# An antibody against a pyridoxamine 5'-phosphate oxidase family protein

This site poses a problem of mixed chemistry: an acidic loop lies close to tyrosines and aliphatic side chains, so a binder must cover nonpolar surface while finding partners for the charges and hydroxyls it takes out of water. The target is a pyridoxamine 5'-phosphate oxidase family protein from Latilactobacillus curvatus, and the binder is an antibody Fv. All structures and outcomes here are computed predictions, and real binding may differ.

Target sequence: MRKFQKFVNQTNEMMLSTSDENGQPSSRQMRFIVLDDAPNIWYFGTAPDTPKIEELDRGLAAIHTMPTSEGMTIASSRLRVYRAQYKLDELADYYNAQVPGFMDSLSAEDREREIIYAIELKSARLDSWTQHEEVTFIND

Starting Fv: VH: EVHLVESGGALVKPGGSLKLSCAASGFNFGFRSASWVRQTPDKRLEWVATIFQGGSLIYYPDSVKGQFTISRDNAKNTLYLQMSSLKSEDTAMYYCSIKDISGPRYWGQGTSVTVSS VL: DVLMTQTPLSLPVSLGDQASISCKSSQSLLNFKGINLLEWYLQKPGQSPKLLVYKASNRFSGVPDRFSGSGSGTDFTLKISRVEAEDLGTYYCFQTVYYPYAFGGGTKLEIK

Numbering runs sequentially along each chain, without an antibody numbering scheme. Binder residues are marked heavy or light, and all others belong to the target. Each design is built on, and compared with, the best so far, the incumbent.

## Heavy CDR1 and CDR2

The first design combines heavy p.Phe31Asn, heavy p.Ser56Thr and light p.Tyr98Gln, and its predicted binding is stronger. Heavy Phe31 lies against Ala84, Gln85 and Tyr86. The asparagine gives up Ala84, keeps the main-chain hydrogen bond to Tyr86 and adds a bond to the Gln85 backbone, as does nearby heavy Asn28. Heavy Thr56 retains the serine's bond to Glu120 and also reaches Lys122, while light position 98 makes no lasting contact either way. The added polar pairing plausibly helps, though no substitution is tested alone. All three carry forward.

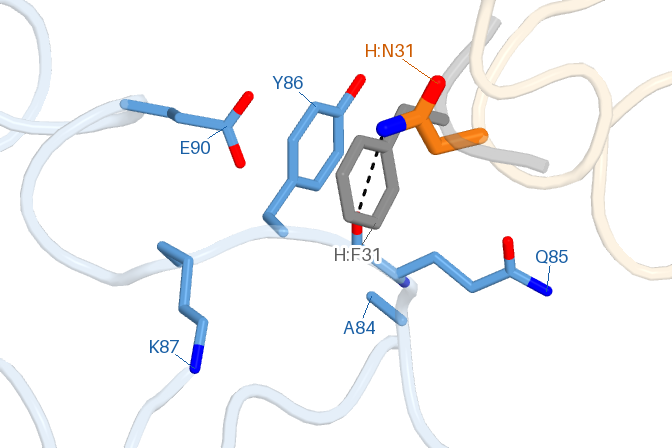
Heavy p.Phe31Asn beside Ala84, Gln85 and Tyr86, with the old side chain gray, the new one orange and target residues blue. In every panel, a dashed line is a polar contact in that particular model; the text counts only contacts that most of the models share.

Heavy p.Ile58Val scores level with the incumbent. The isoleucine has no persistent partner here and the valine only grazes Asn139, so removing a methyl group seems to matter little. The incumbent stays.

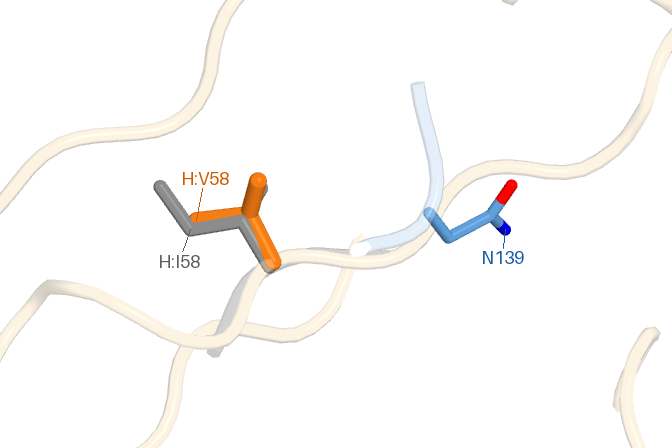
Heavy p.Ile58Val near Asn139.

## Light CDR1 and the flanking heavy loops

With heavy p.Thr56Pro, light p.Phe32Ser and light p.Lys33His, the design is predicted to bind far worse, and no reliable complex emerges. In the incumbent, light Phe32 nestles among Gln5, Val8, Val34, Asp36, Ala38 and Pro39, a space serine cannot fill. Light Lys33 forms a salt bridge with Asp36, which a mostly neutral histidine would struggle to keep, and proline lacks the hydroxyl that heavy Thr56 offers Glu120. Any of these could contribute.

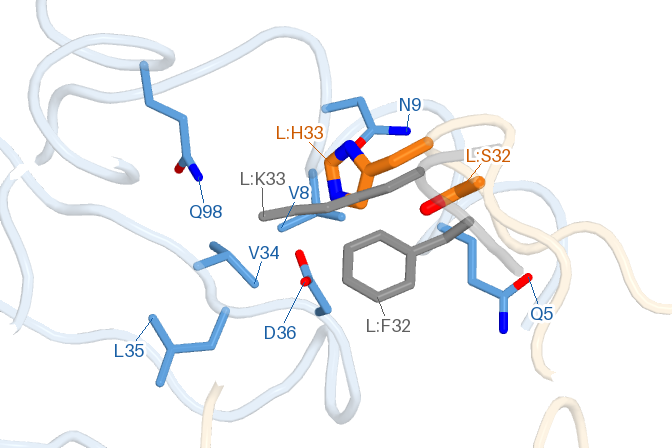
Light p.Phe32Ser and p.Lys33His laid onto the incumbent's pose, near Val8, Val34 and Asp36.

Heavy p.Gln53Lys, heavy p.Leu57Ile and light p.Ile35Arg together are expected to reduce affinity sharply. Heavy Gln53 sits loosely near Tyr43 and Tyr82, heavy Leu57 rests on Ile41 and Glu120, and light Ile35 leans on Asp36. The variant's placement is too uncertain to show a cause, but adding positive charge near an acidic surface is evidently no guarantee of a gain.

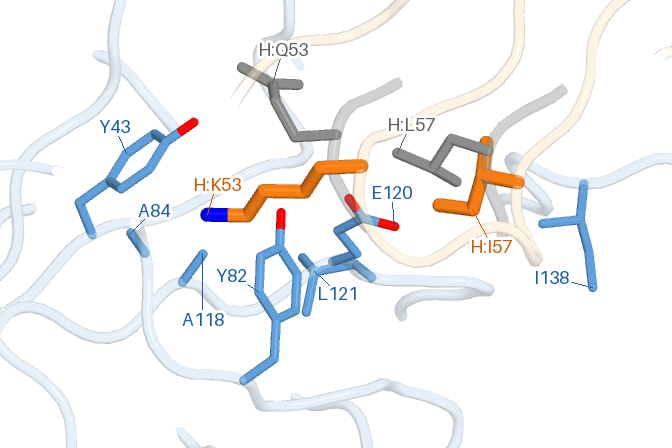
Heavy p.Leu57Ile and p.Gln53Lys superimposed on the incumbent's pose, with Tyr43, Tyr82 and Glu120.

Combining heavy p.Gln53Asn, heavy p.Gly54Tyr and light p.Asn31Lys also comes out far behind in the prediction, with no dependable docking. The backbone of heavy Gly54 bonds to Arg80, Tyr82 and Glu120, a close approach that may leave no room for a ring. Lysine might also disturb the bond from light Asn31 to the Asp36 backbone.

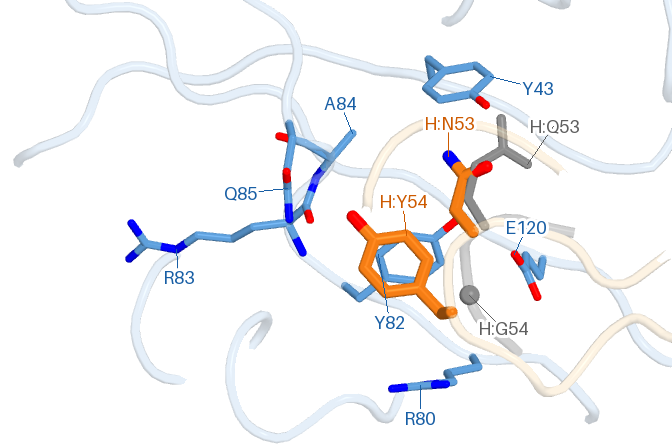
Heavy p.Gly54Tyr and p.Gln53Asn laid onto the incumbent's pose, facing Arg80, Tyr82 and Glu120.

The design with heavy p.Asn31Phe, light p.Leu37Pro and light p.Lys55Gln scores far below the incumbent and cannot be placed with confidence. The starting Fv accommodates heavy Phe31, so the reversion seems an insufficient explanation. Glutamine removes the charge that light Lys55 pairs with Asp36, and proline could distort light CDR1 even though light Leu37 has no steady partner.

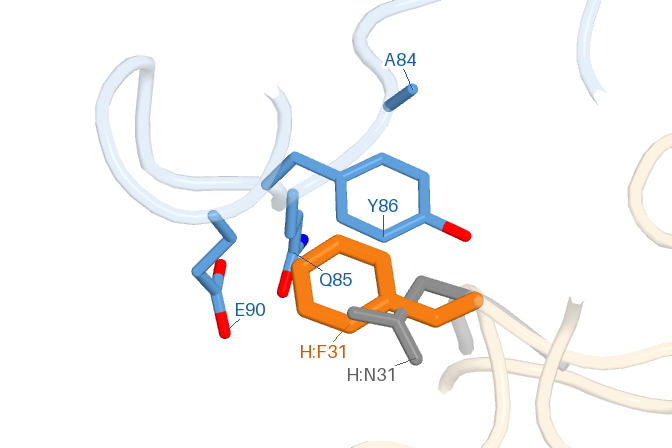
Heavy p.Asn31Phe beside Ala84, Gln85 and Tyr86.

## The nonpolar contacts and their neighbors

For heavy p.Asn28Leu, p.Phe52Val and p.Gly55Tyr, predicted binding is weaker. Heavy Leu28 still touches Gln85 but cannot make the amide's hydrogen bonds. Heavy Phe52 covers Ala38 and Ile41, whereas valine scarcely reaches Ile41. Heavy Tyr55 gains contact with Tyr82 and a main-chain bond to Glu120, and heavy Arg32 pairs with Glu90, but these additions apparently do not repay the losses.

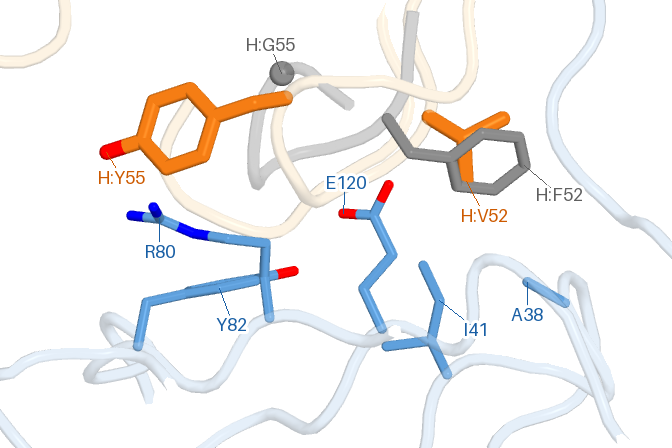
Heavy p.Gly55Tyr and p.Phe52Val among Ala38, Ile41, Tyr82 and Glu120.

Heavy p.Ile58Gln, heavy p.Ile101Met and light p.Phe32Leu give a design predicted to bind much worse, without a trustworthy pose. Heavy Ile101 normally fits against Leu35, Tyr86 and Tyr94. Its replacement and that of light Phe32 both remain hydrophobic, so shape may matter at one or both sites, although the accompanying glutamine cannot be ruled out.

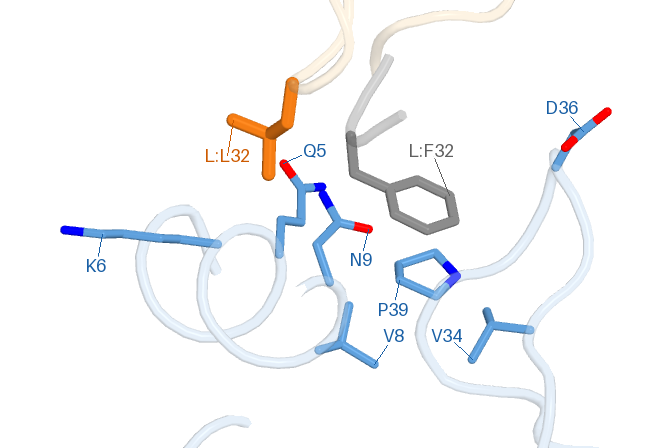
Light p.Phe32Leu overlaid on the incumbent's pose, near Gln5, Val8, Val34 and Pro39.

The pair light p.Asn31Pro and p.Lys33Arg is expected to reduce affinity greatly. The Fv shifts, and the proline only brushes Asn9, losing the asparagine's bond to the Asp36 backbone. The arginine leaves Asp36 to bond with Gln98 and the backbones of Val8 and Thr11. Across the interface, heavy Asn28 and Gly54 lose hydrogen bonds, suggesting that local gains come at the expense of the overall fit.

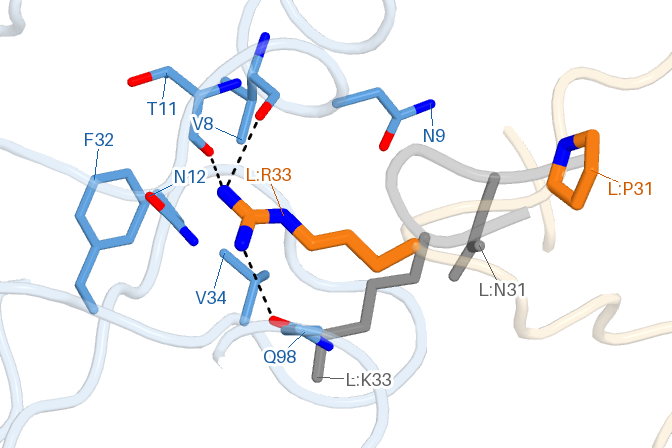
Light p.Lys33Arg and p.Asn31Pro near Val8, Asn9, Thr11 and Gln98, with the incumbent laid onto the new pose.

With heavy p.Phe52Asn, light p.Asn31Thr and light p.Phe32Tyr, predicted binding is much weaker and the docking is unresolved. Asparagine is a poor cover for Ala38 and Ile41, threonine may miss the Asp36 backbone, and tyrosine brings a hydroxyl into a closely surrounded site. Their effects cannot be separated.

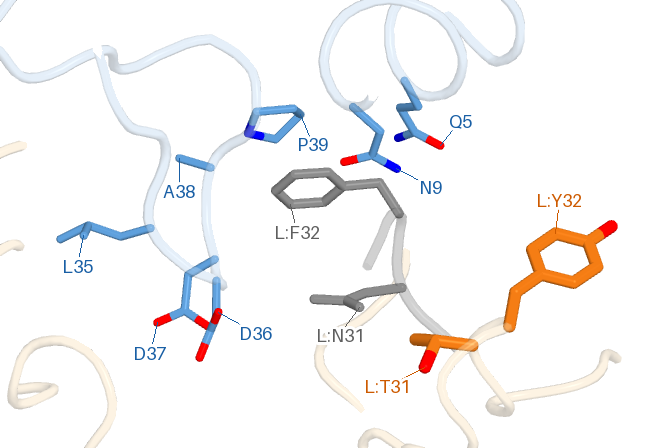
Light p.Phe32Tyr and p.Asn31Thr laid onto the incumbent's pose, beside Gln5, Asn9 and Asp36.

## The target's tyrosines and the Asp36 loop

Heavy p.Gln53Glu alone is expected to enhance affinity. Where the glutamine makes only glancing contacts, the glutamate hydrogen-bonds to Tyr43 and Tyr82 and rests against the latter. A carboxylate is a good acceptor for phenolic hydroxyls, which probably outweighs the loss of main-chain bonds from heavy Gly54 to Tyr82 and Glu120. This design becomes the incumbent.

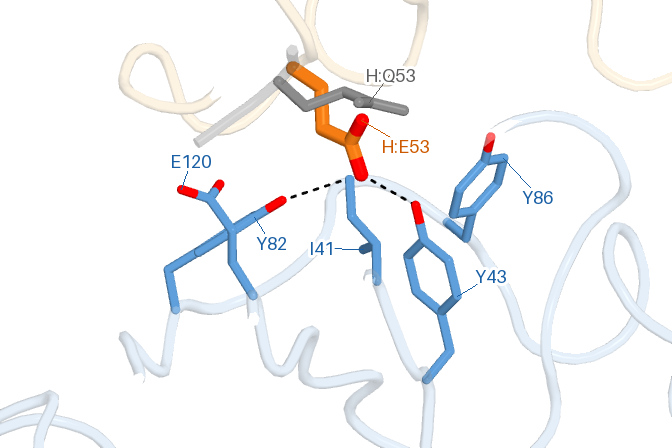
Heavy p.Gln53Glu with Tyr43 and Tyr82.

Heavy p.Gly55Tyr, heavy p.Thr56Gln and light p.Phe32Asn fall far behind in the prediction, yielding no credible complex. The bonds from heavy Thr56 to Glu120 and Lys122 are put at risk, and a small amide replaces the light-chain ring. Heavy Tyr55 appeared earlier in a design that still docked, so it is a less likely sole cause.

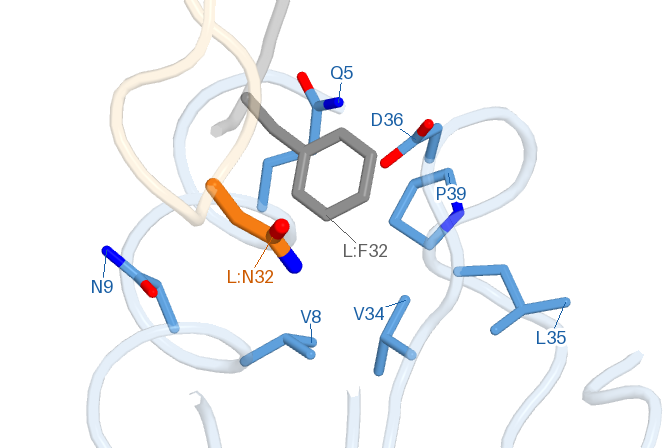
Light p.Phe32Asn amid Gln5, Val8, Val34 and Pro39.

Heavy p.Gly30Asn with light p.Lys33Ile leaves predicted binding about unchanged. Heavy position 30 skims Gln85 before and after. Light Lys33 gives up the Asp36 salt bridge and its bonds to the Val34 and Leu35 backbones, and in a shifted pose the isoleucine meets Asp93, Tyr94 and Ala97. The lysine thus appears replaceable when other contacts compensate. The incumbent is kept.

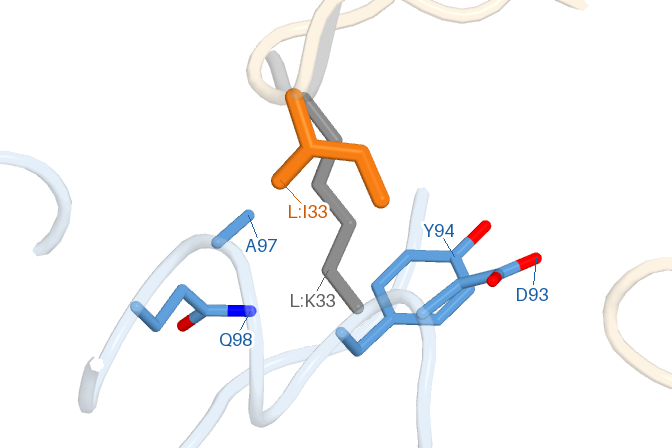
Light p.Lys33Ile against Asp93, Tyr94 and Ala97, with the incumbent laid onto the new pose.

## Asp37 and the target's C-terminal end

The design carrying heavy p.Ser33Ile and p.Pro104Ala scores above the incumbent and replaces it. The serine has no stable contact, but the isoleucine reaches Asp37, as heavy Phe52 now does. Heavy Thr56 and Leu57 engage Asn139, while heavy Leu57 leaves Glu120. Filling space beside Asp37 is a plausible explanation, although heavy Ala104, which like the proline has no steady partner, could act through loop conformation.

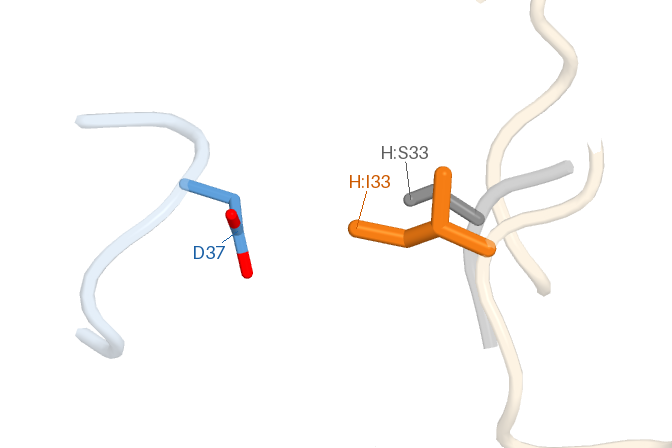
Heavy p.Ser33Ile beside Asp37.

Heavy p.Ile58Met with light p.Phe32Arg is predicted to bind far worse. In this incumbent, heavy Ile58 makes main-chain bonds to Asn139 and Asp140, which the methionine variant loses. Of the phenylalanine's broad set of partners, the arginine keeps only Gln5, and heavy Glu53 loses its bond to Tyr82. Both sides of the interface seem to loosen.

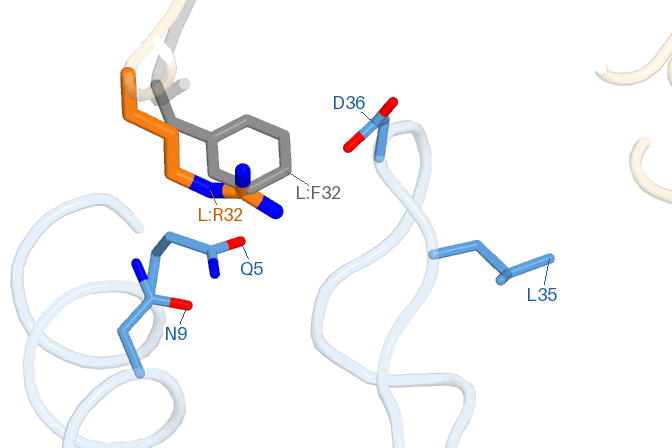
Light p.Phe32Arg near Gln5, Asn9 and Asp36, with the incumbent laid onto the new pose.

## What the target asks of a binder

The best design carries heavy p.Phe31Asn, p.Ser33Ile, p.Gln53Glu, p.Ser56Thr and p.Pro104Ala, plus light p.Tyr98Gln. It scores far above the starting Fv, with a confidently modelled interface.

Final Fv: VH: EVHLVESGGALVKPGGSLKLSCAASGFNFGNRIASWVRQTPDKRLEWVATIFEGGTLIYYPDSVKGQFTISRDNAKNTLYLQMSSLKSEDTAMYYCSIKDISGARYWGQGTSVTVSS VL: DVLMTQTPLSLPVSLGDQASISCKSSQSLLNFKGINLLEWYLQKPGQSPKLLVYKASNRFSGVPDRFSGSGSGTDFTLKISRVEAEDLGTYYCFQTVQYPYAFGGGTKLEIK

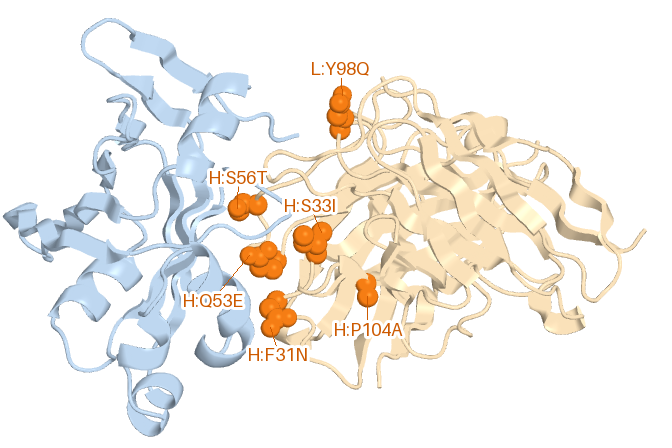
The final complex, with the target pale blue, the binder pale orange and side chains that differ from the start as orange spheres.

The predictions favor phenylalanine at light 32 among Val8, Val34 and Pro39, and at heavy 52 over Ala38 and Ile41, with heavy Ile101 against Leu35, Tyr86 and Tyr94. Every design replacing one of these falls behind, though always with other substitutions present. The acidic loop is met by light Lys33 and Lys55 at Asp36, light Asn31 at its backbone, and heavy Lys99 and Ile33 at Asp37.

Among the polar positions, the clearest preference is for a carboxylate at heavy 53, facing Tyr43 and Tyr82. The favored design also has amides at heavy 28 and 31 for the Gln85 backbone, and threonine at heavy 56 for Arg80 and Glu120. Heavy residues 56 to 60 follow the target's C-terminal end, where heavy Lys65 pairs with Asp140.

With the caution due to combined substitutions, the predictions argue against bulky rings at heavy 54 and 55, prolines in the contacting loops, and extra positive charge without a specific partner.